# Fitting a minibinder to the epsilon subunit of DNA polymerase III

Greasy side chains gain from leaving water, while charged ones usually pay for it. This site on the epsilon subunit of gammaproteobacterial DNA polymerase III has both kinds, with nonpolar strand and helix surfaces lying among acids and bases. A 67-residue helical minibinder has to accommodate the mixture.

All structures and binding effects here are computed, and none has been measured.

Target: MTAMSTAITRQIVLDTETTGMNQIGAHYEGHKIIEIGAVEVINRRLTGNNFHVYLKPDRLVDPEAFGVHGIADEFLMDKPAFGDVVDEFLDYIRGAELVIHNASFDIGFMDYEFAKLNRGIPKTDTFCKVTDSLALARKMFPGKRNSLDALCSRYEIDNSKRTLHGRCSMPRFWPTFI

Starting binder: MSEEDRMVELVVEDLKQAGGNSALQRILVAFYIVYLAENGADRFSDEEVKRIFRRAQERLAEEARRQ

Modelled complex:
């Protein structure tokens, strides 16, 4: 936290979904962010000031990524582009501590998207503190699988998914058969 | 009130605020890892964390059934 903050630590807990990723080379190259989900935490409490958007990519979603997140190309066709939301997103995150599971993945995508806009947006770690919760989970639970999906499964967040048409999680509201 | 009980209360309130949005619920797991690391004892029990989430989910399900 910089000396300019109000002595209150502001955390933004953030996760993204993408069109896919590369197995070789830069994981973000040629891919796009299609969803940003973020919550604000102040004094260890959620404020309710959330940031949640879907984004229209300039490409199709890879089938493997669709299999993971269920977000269809058709659903994204009427969503804003990243450049349409970037000012609001920057205002939301600037100066905060970003908490991200496997942070280099999401930060790589964010910096790639910022650079492509060609608006002089600096790298995220110059204006945010970045904390990788995967690294912390590995210290807390050595020898266990600590991916976000593994942790969600282990802590029964997956119960929400089994009720897509029931009570325990939000149903998917976009077509999954396209 | 025990530390576990406090955590259950926090998780229940936070999951209510997420409003059943699975994307937001997923990112809360990342937050709780950081929270536990910053406020934890010398050891963290995976079983304690499992129980906290289970207790929170049970309270949410019970509240939903009353509607």
């Amino acid at each position: 936290m910089t000396a300019m903050s109000t002595a209150i630590t502001r955390q933004i807990v953030l996760d993204t979904e993408t069109t896919g990723m590369n197995q070789i080379g830069a994981h973000y190259e040629g891919h796009k962010i299609i969803e940003i989900g973020a919550v604000e935490v102040i004094n260890r409490r959620l404020t309710g000031n959330n940031f949640h958007v879907y984004l229209k990519p300039d490409r199709l979603v890879d089938p493997e990524a669709f299999g993971v997140h269920g977000i269809a190309d058709e659903f994204l066709m009427d969503k804003p582009a990243f450049g349409d939301v970037v000012d609001e997103f920057l205002d939301y995150i600037r100066g905060a501590e970003l908490v991200i599971h496997n942070a280099s993945f999401d930060i790589g995508f964010m910096d790639y998207e910022f650079a492509k806009l060609n608006r002089g947006i600096p790298k995220t770690d110059t204006f945010c503190k970045v904390t990788d919760s995967l690294a912390l989970a590995r210290k807390m639970f050595p020898g266990k699988r600590n991916s976000l999906d593994a942790l969600c499964s282990r802590y029964e967040i997956d119960n929400s998914k089994r009720t897509l048409h029931g009570r325990c999680s939000m149903p998917r509201f976009w077509p999954t058969f396209i | 009130m025990s530390e576990e009980d406090r955590m259950v209360e926090l998780v229940v309130e936070d999951l209510k605020q997420a409003g059943g949005n699975s994307a937001l619920q997923r990112i809360l797991v990342a937050f709780y890892i950081v929270y536990l690391a910053e406020n934890g004892a010398d050891r963290f029990s995976d079983e304690e964390v499992k129980r906290i989430f289970r207790r929170a989910q049970e309270r949410l399900a019970e509240e939903a059934r009353r509607q």

Each step mutates the binder and is compared with the parent, the best design so far.

## 1. What does F31→L do?

Binder F31 rests against target V13, V41 and R44. With leucine there, predicted binding is about the same, and the parent stays. L31 keeps the valines and gives up R44, suggesting that the nonpolar contact matters more than the ring.

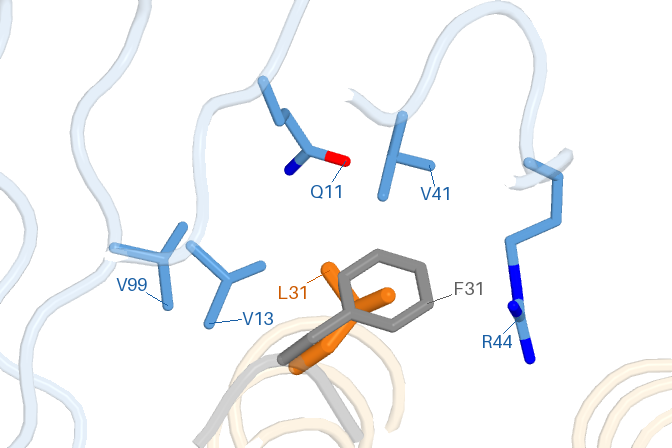
F31→L near target V13, V41 and R44, with the old side chain gray, the new one orange and target residues blue. Throughout, dashed lines are the polar contacts of just the one model drawn; the text follows the consensus of the predictions, so the two can differ.

## 2. How does F31→P/I33→L fare?

Alongside F31 on the binder's second helix, I33 nestles among target S133, L136, A137 and L151. The pair is predicted to diminish binding and is dropped. P31 retains only target V13, and L33 trades isoleucine's partners for M140. Lost packing could be responsible, as could proline's strain on the helix.

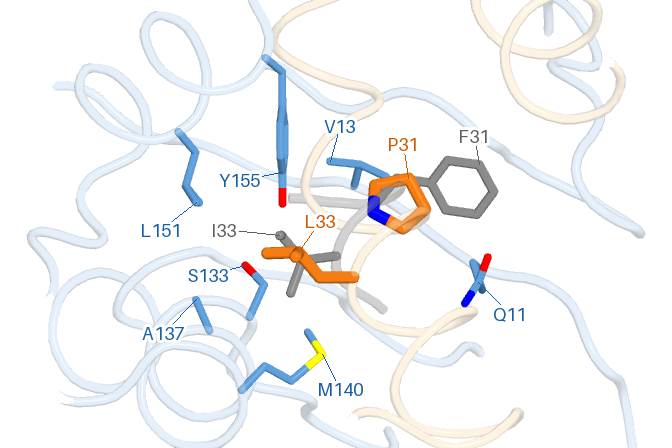
F31→P and I33→L with target V13, S133, A137, M140 and L151.

## 3. What comes of N21→G/V34→A?

N21, in a binder loop, has no consistent partner, while V34 meets target V99, T131, S133 and L136. Together the mutations are predicted to diminish binding sharply. A34 only grazes target V99 and L136, and G21 brushes F173. A gap left by the valine is plausible, but glycine may also loosen the loop.

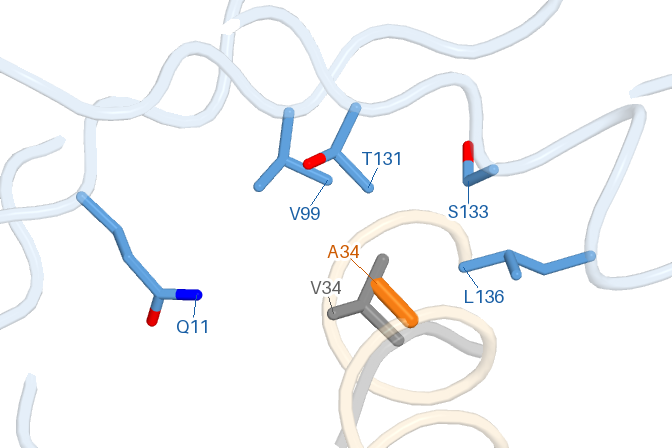
V34→A with target V99, T131, S133 and L136.

## 4. What happens with Q25→E/A30→E/E38→R?

Binder Q25 makes no lasting contact, A30 lightly touches a patch including target V13 and L148, and E38 sits near the similarly charged target E97. This trio is predicted to diminish binding. R38 forms a salt bridge with E97, but E30 presses a carboxylate against V13 and L148, and the binder shifts. Burying that charge may outweigh the bridge, though no mutation is tested alone.

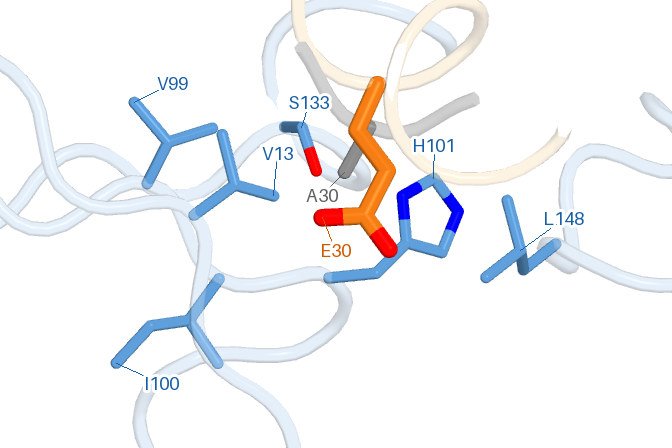
A30→E with target V13, V99, H101 and L148.

## 5. What is the effect of K50→Q?

K50, on the binder's third helix, lies against target R154 and Y155. Glutamine is predicted to boost binding, and this design becomes the parent. Q50 keeps both neighbors, so the gain probably comes from removing a positive charge beside the arginine while staying polar.

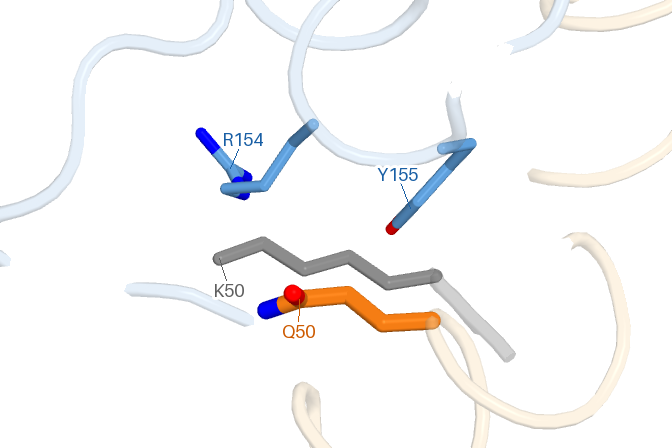
K50→Q beside target R154 and Y155.

## 6. Where does G20→D/I27→L/Q57→K lead?

In the new parent, G20 has no regular target contact, I27 touches target V13 and L14, and Q57 hydrogen-bonds to the backbone of target E156. The combination is predicted to boost binding, so all three carry forward. L27 also reaches target D15 and V39, K57 preserves the hydrogen bond, and D20 finds no partner. Fuller packing or a lysine near an acid could help, but the credit cannot be divided.

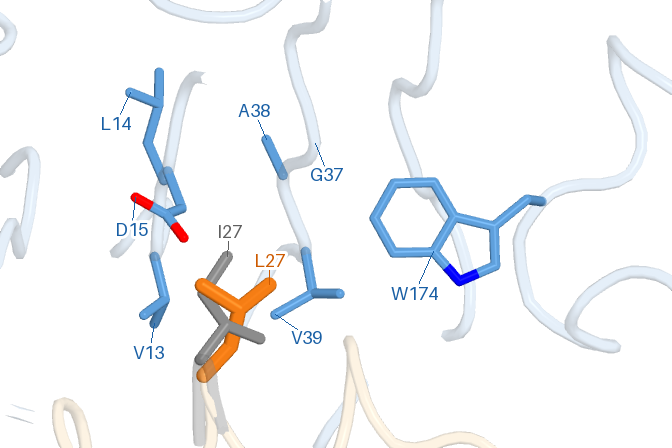
I27→L with target V13, L14, D15 and V39.

## 7. What about Q50→F?

Binder Q50 now leans on target Y155. An aromatic ring in its place is predicted to diminish binding, so glutamine stays. F50 touches Y155 and adds target E156, but this charged neighborhood probably suits a polar side chain better.

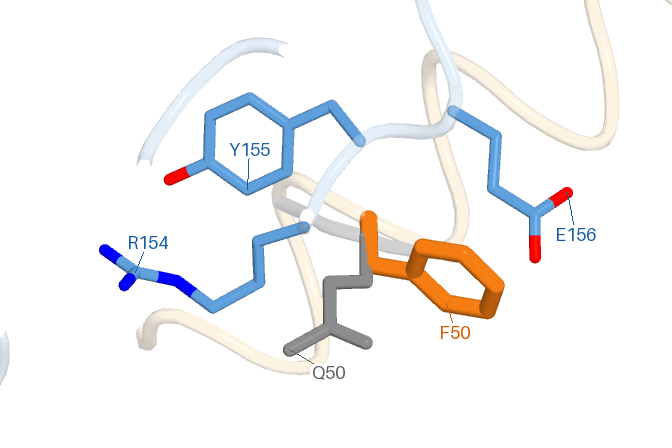
Q50→F near target R154, Y155 and E156.

## 8. What follows from N21→L/Y35→S?

Binder N21 skims target F173 and W174, while Y35 both lies against and hydrogen-bonds to target R44. Changing the two is predicted to diminish binding greatly. S35 keeps a hydrogen bond without the ring's packing, and L21 just reaches target P175. The missing ring may matter, but so may the asparagine, which step 3 also replaces.

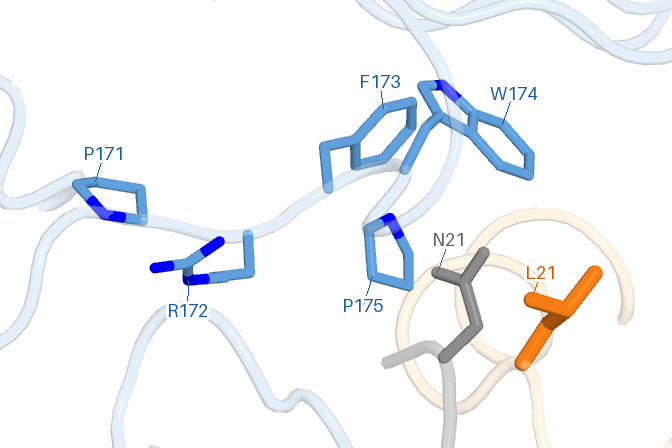
N21→L beside target F173, W174 and P175.

## 9. How does F53→M compare?

Binder F53 covers target Y155 and I157. Methionine leaves predicted binding essentially unchanged and is not adopted. M53 holds Y155 but lets go of I157, so a long, flexible nonpolar chain seems an adequate substitute.

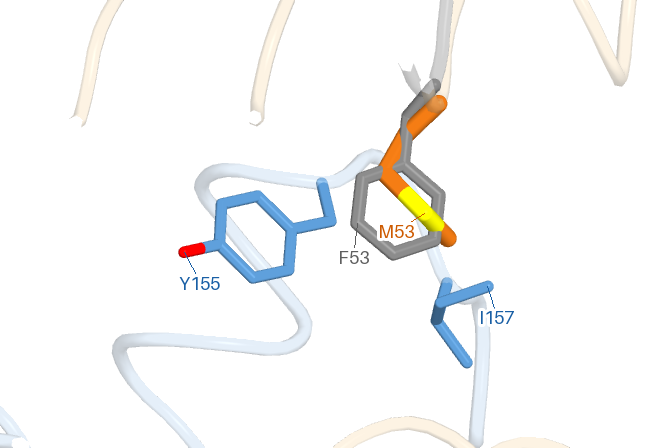
F53→M with target Y155 and I157.

## 10. What does R26→Y/F53→V bring?

F53 changes again, this time with binder R26, which forms salt bridges to target D15 and D149 and lies along L148 and C152. The pair is predicted to diminish binding severely. Y26 keeps that packing and hydrogen-bonds to target R162, but the salt bridges vanish. V53 touches only Y155, as the tolerated methionine does. That casts suspicion on losing the arginine, although valine's shortness could contribute.

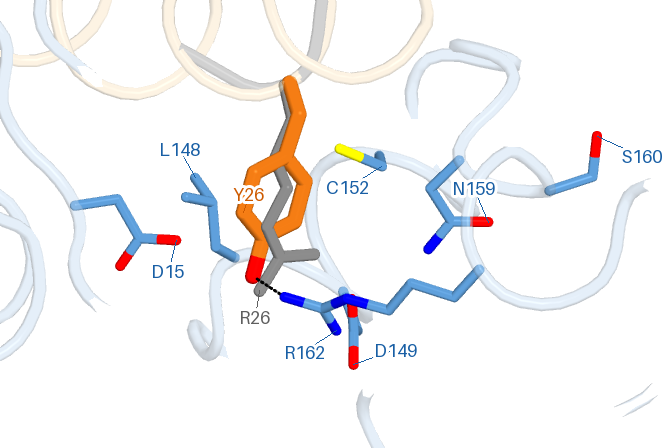
R26→Y among target D15, L148, D149, C152 and R162.

## 11. Does L10→Y make a difference?

L10, on the binder's first helix, hardly reaches target R44. Tyrosine is predicted to leave binding much as it is, and the parent stands. Y10 settles against R44 and binder D14 gains a salt bridge to it, while binder L27 loses target L14. These changes may offset each other.

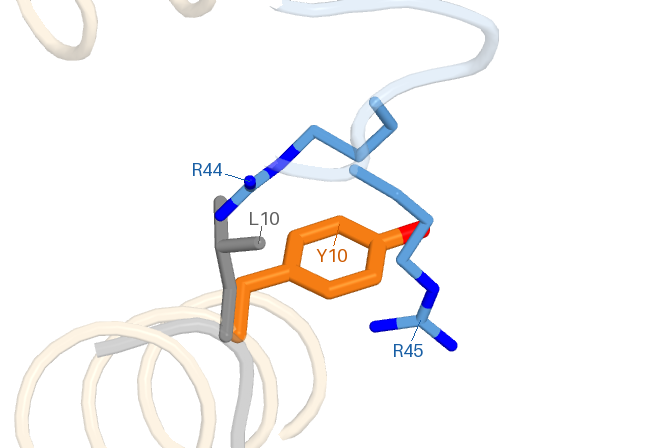
L10→Y near target R44 and R45.

## 12. What results from V49→A?

Binder V49 contacts target F141 and Y155. Trimming it to alanine is predicted to diminish binding. A49 keeps Y155 and loses F141, presumably because a lone methyl group cannot span both rings.

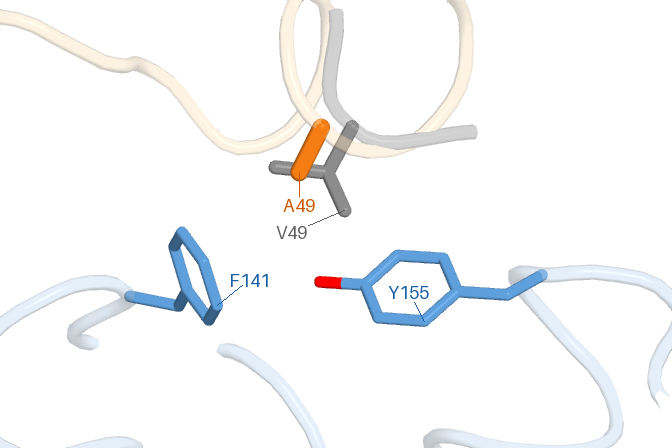
V49→A with target F141 and Y155.

## 13. How does S22→E/L28→M/Q50→I turn out?

Binder S22 touches target S160, L28 meets target L46, and Q50 adjoins target Y155. Replacing all three is predicted to diminish binding substantially. M28 retains L46 and I50 contacts R154 and Y155, while E22 lands beside target D158. Repulsion between those acids is a likely contributor, and position 50 again loses its polar group.

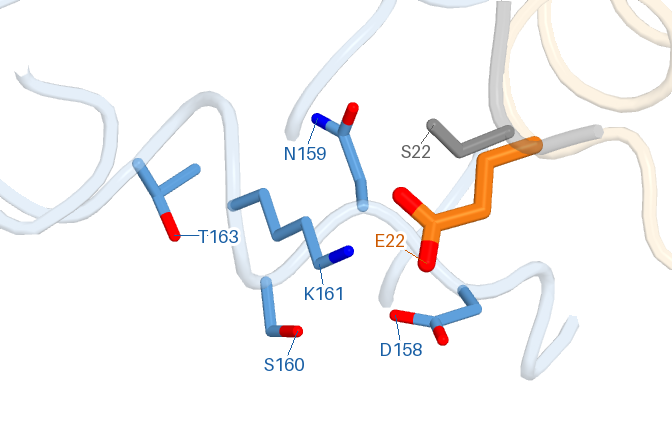
S22→E near target D158, S160 and K161.

## 14. What does K57→V change?

Binder K57, like the glutamine before it, hydrogen-bonds to the backbone of target E156. A large drop follows: valine is predicted to diminish binding steeply. V57 scarcely reaches E156 and has no side-chain donor, which suggests that this position needs length and a polar tip.

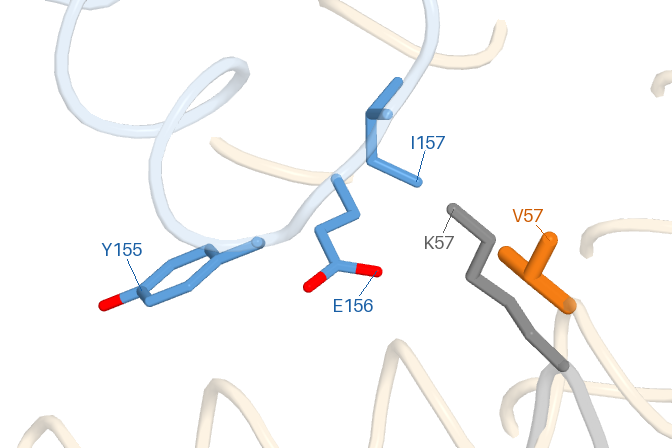
K57→V with target Y155, E156 and I157.

## 15. What happens with I33→E?

Binder I33 occupies the mostly nonpolar patch of target S133, L136, A137 and L151. Glutamate here is predicted to diminish binding drastically. E33 hydrogen-bonds to target Y155 but sits among A137, M140 and L151. One hydrogen bond probably cannot repay the cost of taking a charge out of water.

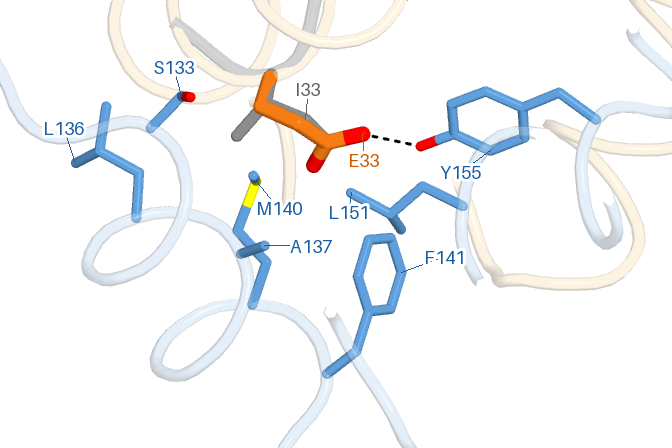
I33→E with target L136, A137, M140, L151 and Y155.

## 16. How does A37→R fare?

Binder A37 sits against target L136. The move to arginine is predicted to diminish binding. R37 maintains that contact but brings its positive charge close to target K139, a likely source of repulsion.

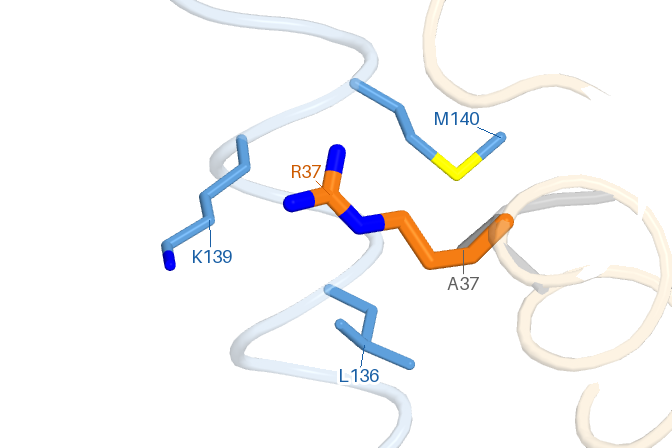
A37→R near target L136, K139 and M140.

## 17. What is the effect of E38→D?

Binder E38 still lies near target E97. Shortening it makes no clear difference to predicted binding, so the parent is kept. D38 remains close to E97, apparently leaving the like-charge pairing unrelieved.

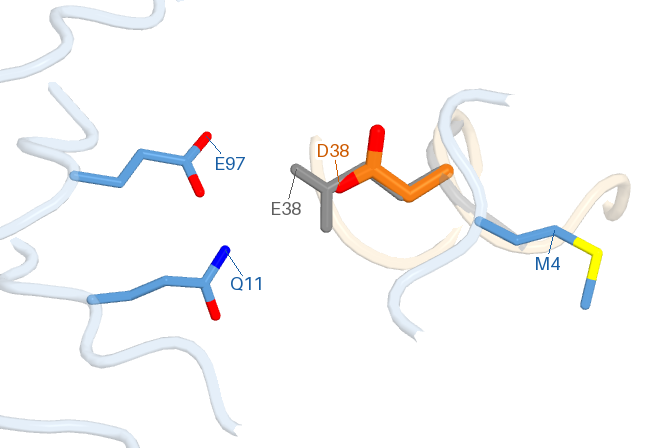
E38→D with target Q11 and E97.

## 18. What comes of A18→V/L27→V?

Binder A18 has no stable target contact, while L27 lies across target V13, L14, D15 and V39. The two valines are predicted to boost binding, and both are kept. V27 holds the same partners, and V18 lightly touches target V39, L46 and N50. Binder Q17 gains contact with target G48 and a hydrogen bond to N50. The first helix may sit more snugly, though neither mutation is isolated.

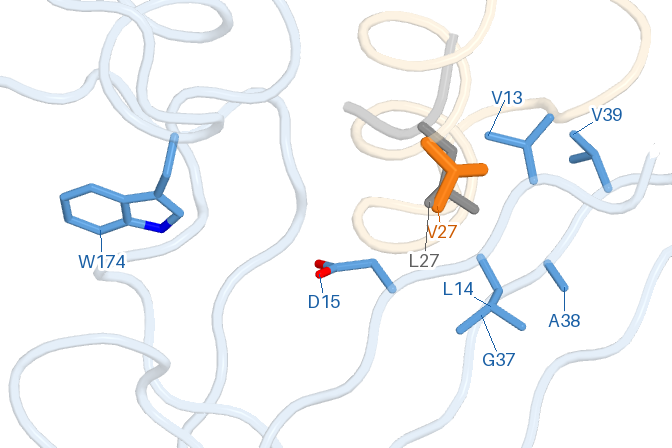
L27→V with target V13, L14, D15 and V39.

## What this target wants

Step 18 gives the best design overall. Relative to the start it carries A18→V/G20→D/I27→V/K50→Q/Q57→K, a set predicted to boost binding greatly, and its interface is modelled with confidence.

Final binder: MSEEDRMVELVVEDLKQVGDNSALQRVLVAFYIVYLAENGADRFSDEEVQRIFRRAKERLAEEARRQ

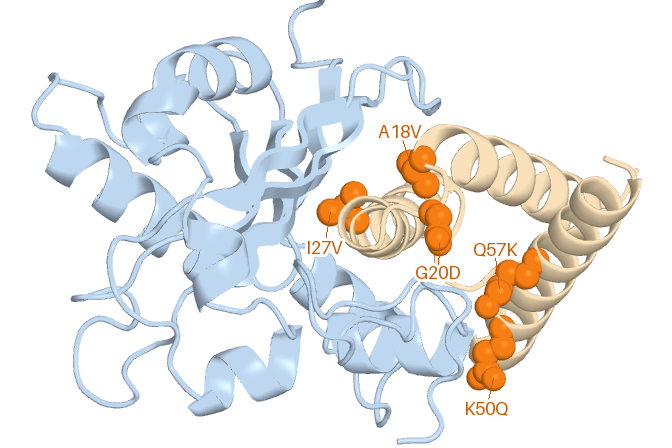
The final complex, with the target pale blue, the binder pale orange and side chains that differ from the start as orange spheres.

The predictions favor a nonpolar face on the binder's second helix, with V27 and phenylalanine or leucine at 31 over target V13, and I33 and V34 against target L136. On the third helix, they favor valine over alanine at 49 and phenylalanine or methionine at 53, both beside target Y155.

Around that core, they favor neutral, polar glutamine at binder position 50 and a long hydrogen-bond donor at 57 for the backbone of target E156. Binder R26, paired with target D15, E17 and D149 in the final model, looks worth keeping. So do binder N21, V34 and Y35, though all four are only ever replaced in combinations.

The predictions disfavor an acid at binder position 33 and arginine at 37. Less certainly, they warn against acids at 22 and 30 and proline at 31. An added contact seems to count for little when its chemistry clashes with the surroundings.